The starting design is a 93-residue helical minibinder, and its target is a bacterial transcriptional regulator of the Rrf2 family. At the outset the binder has no reliably predicted position on the target, so none of its contacts can be trusted. All structures and binding outcomes here are computed, not measured.

Target sequence: MLFSHSAAYAIRALVWLACQPKETRWLATDVAREERIPQPYLSKVLGTLKAEGFVNSIRGPRGGYALAEDPSRITLRRIASLFDSEDRLNECVLAYGDCGSCNSCPMSALWHDHSEAISSFLDFITIEALAMRSKHRTDAGDDTHGHA

Starting binder sequence: GSKEEKALRELRRLARKVNRFIRKSLKEVKKAKNKKKAAKKAKKKLKKKFRKDFNKVFLMIADLDEDEAEEPQSLLRSILKSVARFKRELRKQ

Backbone model:
């Protein structure tokens, strides 16, 4: 809902790569296996991320994908915008058109405050932050899924 | 605990910095000749200025036990709501 499948897979792939040692490279098949992402989707996603400069790839026996940009500079907004249209990000949850087009919105002002706070979260939170959260849970030996 | 108190201190500091930035930015936009351009610039500046601070407090909250995280999470949500109100005010310009 917040992200298209492509955006969600892109974020998961970038977070996973950010968790790996800096000098390592990983095949699309490695990332797909580890993150349980359908490989055809992941291959397309990595191609887009490479074209936009978020990852790079090297061919050969020690080749694969790695981050090309500092993950502390990669906000969730930047990735979501890559795969989702501006219209999707502005859409009314009740399908009346763009958000704010209603004079008397049935959703309360409180809902709109929460919705805009979620949107602002995307503007600040980075791949690095999610990766550090992920490493913390793995290093602590907690293999139960985290609550969102 | 000590981690919770550190997180709250950093969140209160962030709240003050964000609120100060918002007040200053609204004044500057109201005085600008091209208010739409000034508003767009203010939104970009806010994101760039506070990106590291928000990620720091997010990680501090993530390091807390669930029962210690409630107040820090509530404060973070409040700061994000202030940012959301700022964006709404900028659209009115």
């Amino acid at each position: 809902m917040l992200f298209s499948h492509s955006a969600a897979y892109a974020i998961r792939a970038l977070v996973w790569l950010a968790c790996q040692p800096k000098e390592t490279r990983w095949l699309a098949t490695d990332v797909a296996r580890e993150e349980r992402i359908p490989q055809p989707y992941l291959s397309k996603v990595l191609g887009t991320l490479k074209a936009e400069g978020f990852v790079n790839s090297i061919r050969g026996p020690r080749g694969g994908y790695a981050l090309a940009e500092d993950p502390s500079r990669i906000t969730l907004r930047r990735i979501a915008s890559l795969f989702d249209s501006e219209d999707r990000l502005n859409e009314c949850v009740l399908a009346y058109g763009d958000c704010g087009s209603c004079n008397s919105c049935p959703m309360s002002a409180l809902w709109h405050d929460h919705s805009e706070a979620i949107s602002s979260f995307l503007d600040f939170i980075t791949i690095e932050a999610l990766a550090m959260r992920s490493k913390h849970r793995t290093d602590a030996g907690d293999d139960t899924h985290g609550h969102a | 605990g000590s981690k919770e108190e550190k997180a709250l201190r950093e969140l209160r500091r962030l709240a003050r910095k964000v609120n100060r930035f918002i007040r200053k930015s609204l004044k500057e936009v109201k005085k600008a000749k091209n208010k739409k351009k000034a508003a767009k610039k203010a939104k970009k500046k806010l994101k760039k200025k506070f990106r590291k601070d928000f990620n720091k407090v997010f990680l501090m909250i993530a390091d807390l036990d669930e029962d210690e995280a409630e107040e820090p999470q509530s404060l973070l949500r409040s700061i994000l709501k202030s940012v959301a109100r700022f964006k709404r005010e900028l659209r009115k310009q």

Each design is made from the running best and compared with it. Substitutions are always in the binder, and their contact partners belong to the target.

The first design changes R to D at position 51, in helix 2, where the arginine has no established partner. It ranks lower. A long positive side chain has become a short negative one, but the binder's placement is still uncertain, so no contact explains the drop.

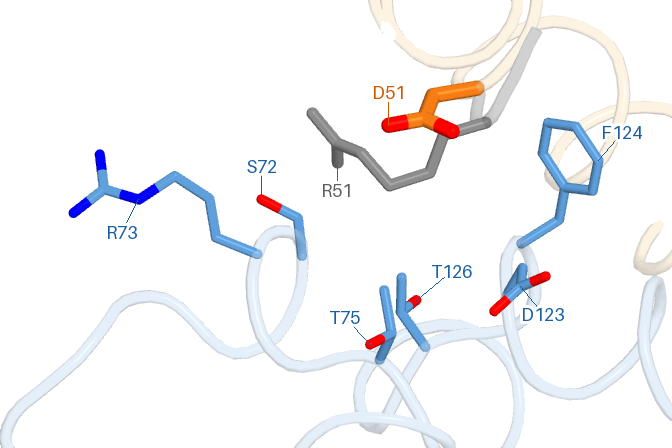
R to D at position 51 near target R73, D123 and F124, with the old side chain gray, the new one orange and the target's residues blue. Here and below, any dashes link polar atoms that lie close in one sampled model; some don't hold up in repeat predictions, and the text doesn't count them.

Further along helix 2, the next design changes L to V at position 59, another residue without dependable contacts. The ranking is essentially unchanged. Valine is smaller and still hydrophobic, but with neither version settled on the target, we learn little about the position. The starting design remains the running best.

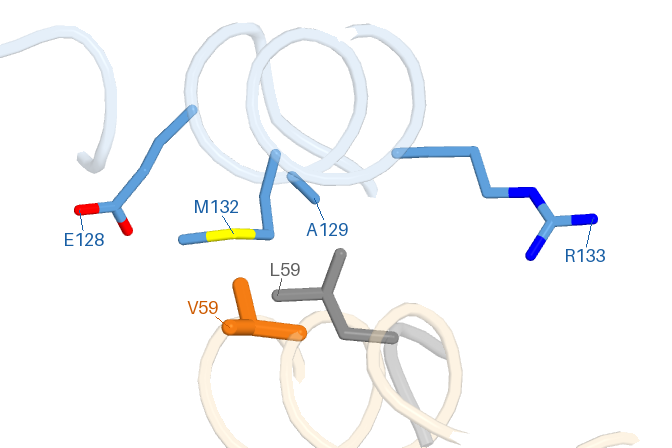
L to V at position 59, with target A129, M132 and R133.

Now take F to N at position 50 and L to W at position 59, both in helix 2, with R to Q at position 88 in helix 3. None of the old residues has a known partner. This combination ranks lower and still finds no clear placement. It removes an aromatic ring, adds bulk elsewhere and neutralizes a charge, and these effects cannot be separated.

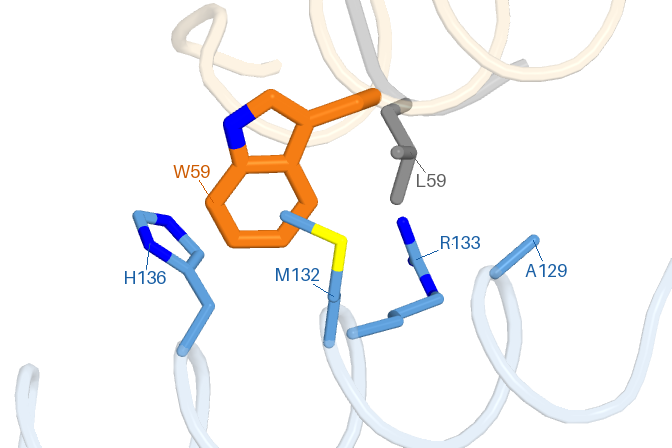
L to W at position 59, with target A129, M132, R133 and H136.

Another design joins L to V at position 59 with A to F at position 62 in helix 2 and A to R at position 84 in helix 3, again with no established contacts to lose. The result ranks lower, its position unresolved. Since valine alone made little difference, suspicion falls on the enlarged alanine sites, though neither is isolated.

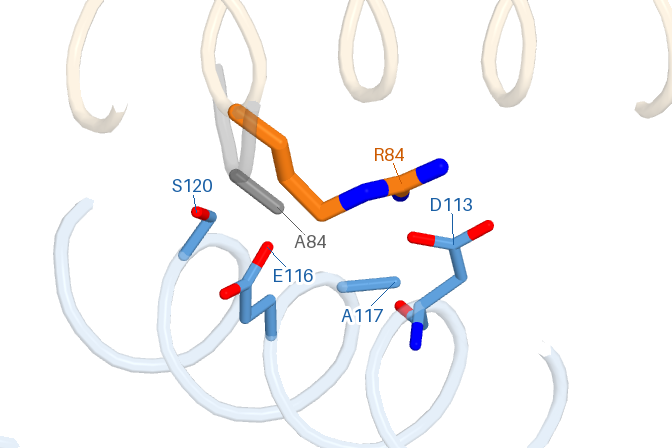
A to R at position 84, with target D113, E116, A117 and S120.

In helix 3, consider K to I at position 81, where the lysine has no reliable partner. This design ranks higher and becomes the running best. The binder now has a credible placement, with helices 2 and 3 against the target and I81 resting on D113. Lysine might seem the natural neighbor for an aspartate, but a charged residue also offers a carbon surface, and a compact hydrophobic side chain may fit against it better.

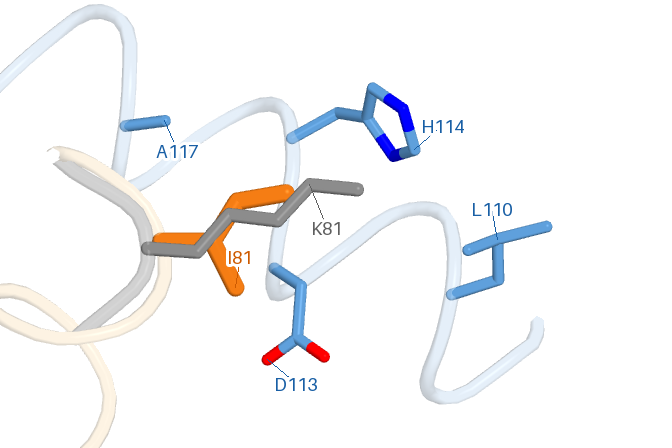
K to I at position 81, with target L110, D113, H114 and A117.

With I81 in place, the next design makes L to W at position 59, I to Y at position 81 and A to N at position 84. Beforehand, L59 lies against A129 and M132, I81 against D113, and A84 against E116. It ranks far lower, and the predicted placement dissolves. Every substitution adds bulk at a contact, so crowding is plausible, although no single one can be blamed.

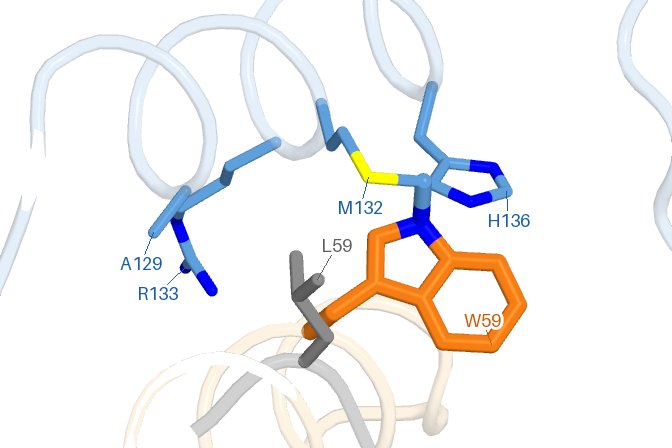
L to W at position 59, with target A129, M132, R133 and H136.

Next comes A to M at position 62. The alanine touches R133 and makes a backbone hydrogen bond with it. Methionine here ranks lower. It reaches both A129 and R133, but the hydrogen bond disappears, and binder N55 and F58 lose their packing on I125 and A129, respectively. In this setting, the longer side chain may shift helix 2 at its neighbors' expense.

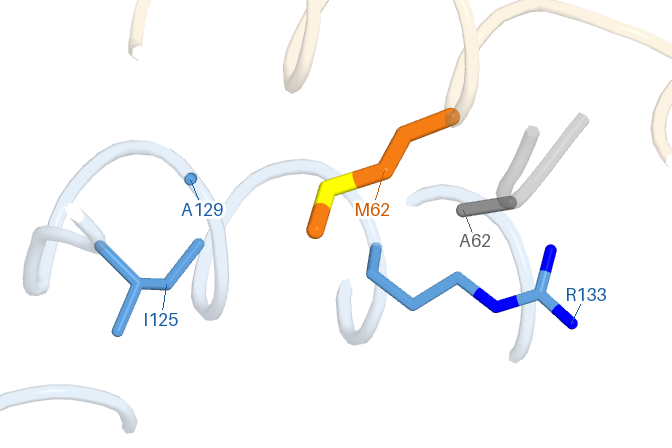
A to M at position 62, with target I125, A129 and R133.

Position 59 is then changed from L to I, where the leucine covers A129 and M132. The design ranks lower. Isoleucine keeps both partners, while in helix 3 R85 gains packing on D113 and L80 loses contact with S120. The local contacts do not explain the result, though branching nearer the backbone may alter how the helices sit.

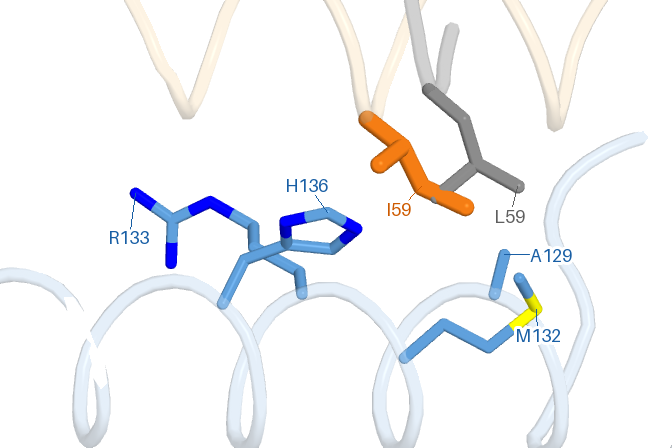
L to I at position 59, with target A129, M132, R133 and H136.

The following design combines F to Y at position 58, A to Y at position 62 and, in helix 3, L to I at position 80. F58 lies on a hydrophobic patch of F121, I125, A129 and L130. A62 meets R133, and L80 contacts A117, S120 and F121. Together the substitutions rank far lower, leaving no trustworthy placement. A buried hydroxyl at 58, a bulky ring at 62 or a changed shape at 80 could each contribute.

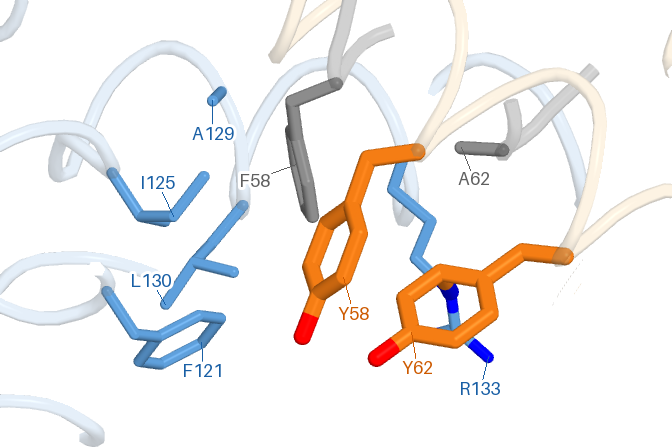
F to Y at position 58 and A to Y at position 62, with target F121, I125, A129, L130 and R133.

Earlier in helix 2, K to R at position 47 replaces a lysine that lies along D123 and F124. It ranks about the same and is not carried forward. Arginine keeps the contact with D123 but not F124. The two long, positive side chains appear roughly interchangeable here.

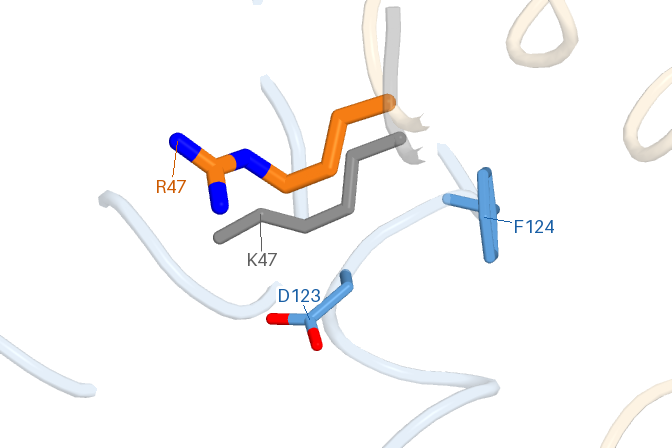
K to R at position 47, with target D123 and F124.

What about I to S at position 81, where isoleucine leans on D113? Serine ranks lower. It only grazes D113 and A117, and binder R85 loses its salt bridge to D113, although L80 gains contact with F124. Taken with the lysine, this suggests that the position wants nonpolar packing, and that simply removing a charge does not supply it.

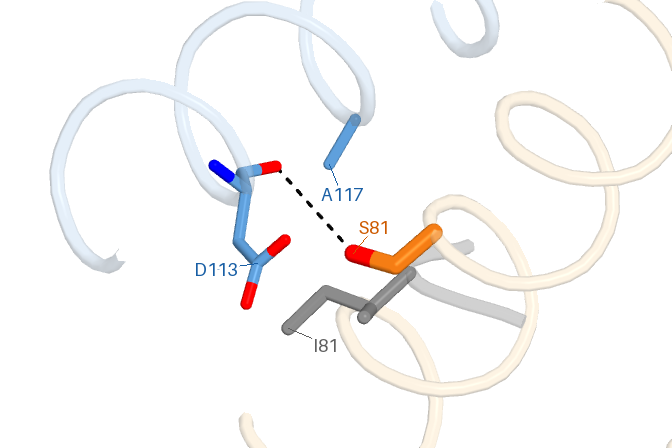
I to S at position 81, with target D113 and A117.

Now L to I at position 80 is made alone, changing the residue that sits against A117, S120 and F121. The design ranks far lower, and the binder's position becomes uncertain again. Leucine and isoleucine have the same atoms, so shape is the likely cause: isoleucine branches right beside the backbone and may not fit this surface. This substitution could by itself account for the earlier drop when it accompanied the tyrosines.

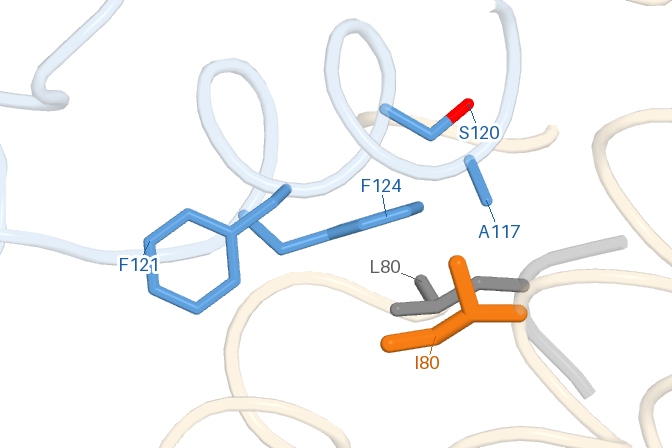
L to I at position 80, with target A117, S120, F121 and F124.

One helical turn away, A to G at position 84 removes a methyl group that touches E116. This ranks far higher and becomes the running best. G84 makes a backbone hydrogen bond with S120, and binder K87 gains a hydrogen bond to S119, despite also approaching the positive R77. Glycine usually costs a helix some stability, but here it probably lets helix 3 draw closer to the target. That reading also fits the lower ranks of the combinations carrying arginine or asparagine at this position.

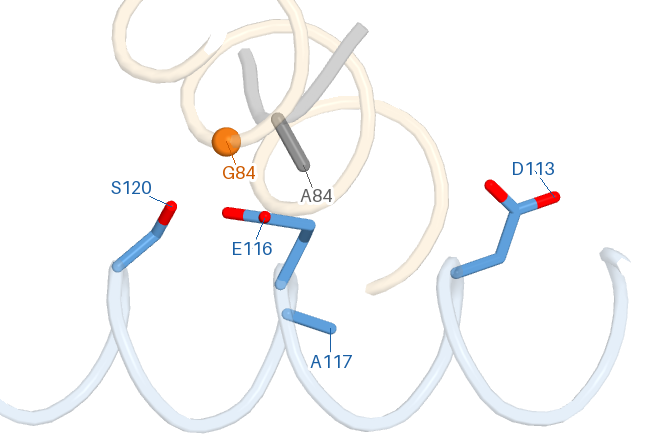
A to G at position 84, with target D113, E116, A117 and S120.

On the background of I81 and G84, the next design alters the aromatic face of helix 2: F to Y at position 50, F to I at position 54 and F to L at position 58. F50 and F54 both rest on F124, while F58 touches F121, I125, A129, L130 and R133. The new version ranks far lower and has no dependable placement. The phenylalanines probably form a fitted hydrophobic surface that smaller or more polar residues reproduce poorly, but their individual shares are unknown.

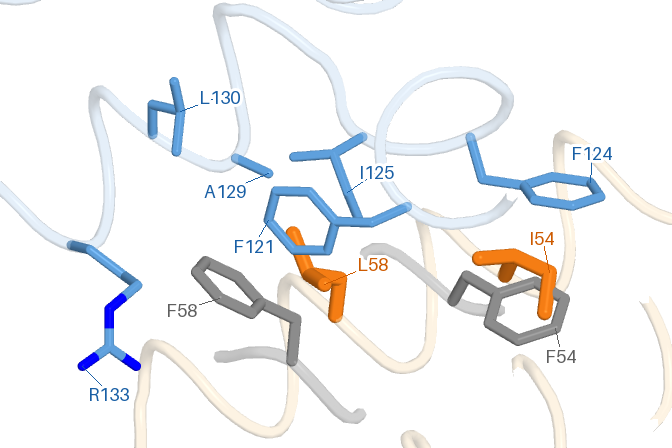
F to L at position 58 and F to I at position 54, with target F121, F124, I125, A129, L130 and R133.

Also in helix 2, consider K to L at position 47, I to V at position 61 and A to M at position 62. In the running best, K47 packs against D123 and forms a salt bridge with it, I61 has no consistent target partner, and A62 touches R133. The combination ranks higher, and all its substitutions are carried forward. L47 gives up the salt bridge but covers both D123 and F124, V61 still has no regular partner, and M62 packs against R133 with a backbone hydrogen bond.

Elsewhere in the binder, F54 gains I125, L46 leaves F124, N55 leaves I125, and R51 moves away from the like charge of R73. Hydrophobic packing and reduced repulsion may both help, but no substitution can take the credit alone. Methionine at 62 ranked lower by itself on an earlier background, so it either depends on context or is carried by its companions.

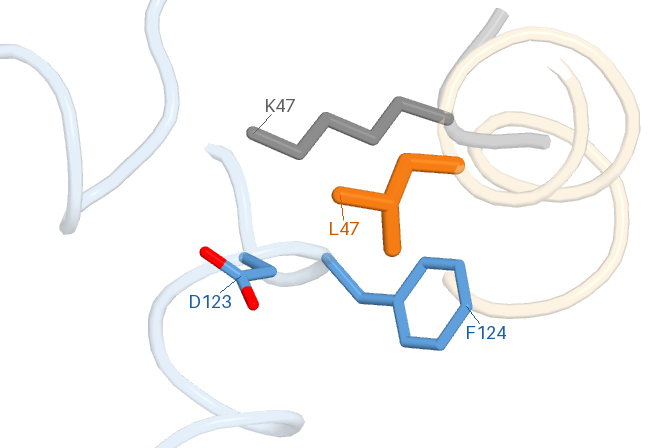
K to L at position 47, with target D123 and F124.

In helix 3, R to A at position 91 replaces an arginine that forms a salt bridge with E116. The ranking hardly moves, and the running best keeps its arginine. Alanine makes no lasting target contact, so the bridge seems to add little, perhaps because water competes for charges at the edge of an interface.

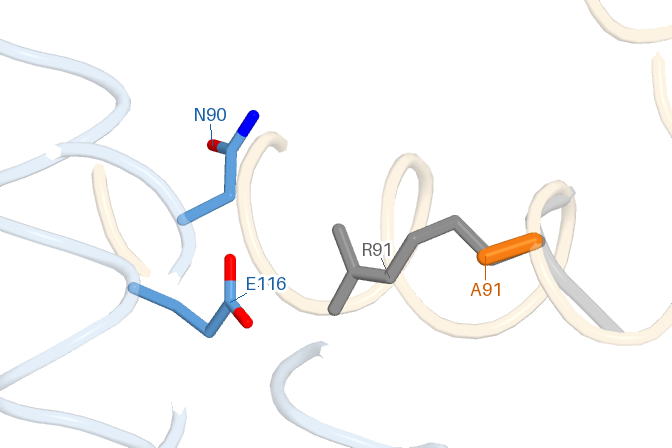
R to A at position 91, with target N90 and E116.

The overall best design carries L47, V61, M62, I81 and G84. It ranks far higher than the start and has a confidently predicted interface.

Final binder sequence: GSKEEKALRELRRLARKVNRFIRKSLKEVKKAKNKKKAAKKAKKKLLKKFRKDFNKVFLMVMDLDEDEAEEPQSLLRSILISVGRFKRELRKQ

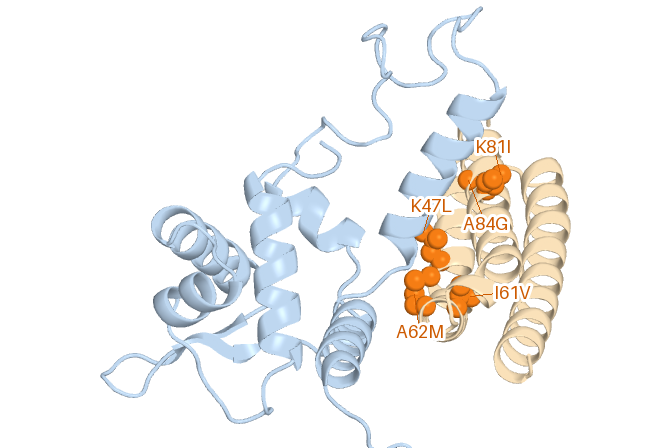
The whole final complex, with the target pale blue, the binder pale orange and the side chains that differ from the start as orange spheres.

For this target, the predictions favor a hydrophobic helix 2 laid across F121, F124, I125, A129 and M132. Binder F50, F54 and F58 supply aromatic rings, and L59 ranks above isoleucine once the binder is placed. L47 and M62 flank them, though they are supported only as part of a combination. Polar contacts border this patch, with binder N55 hydrogen bonding to T126 and the backbone of F124, and binder D63 to H136.

On helix 3, the predictions favor close fit: leucine at 80 against A117, S120 and F121, a compact hydrophobic isoleucine at 81 against D113, and glycine at 84 beside S120. Binder R85 and K87 pair with D113 and D123, while the salt bridge from R91 appears dispensable. The changes to avoid are isoleucine at 80 or 59, lysine or serine at 81, a side chain at 84, and wholesale replacement of the phenylalanines on helix 2.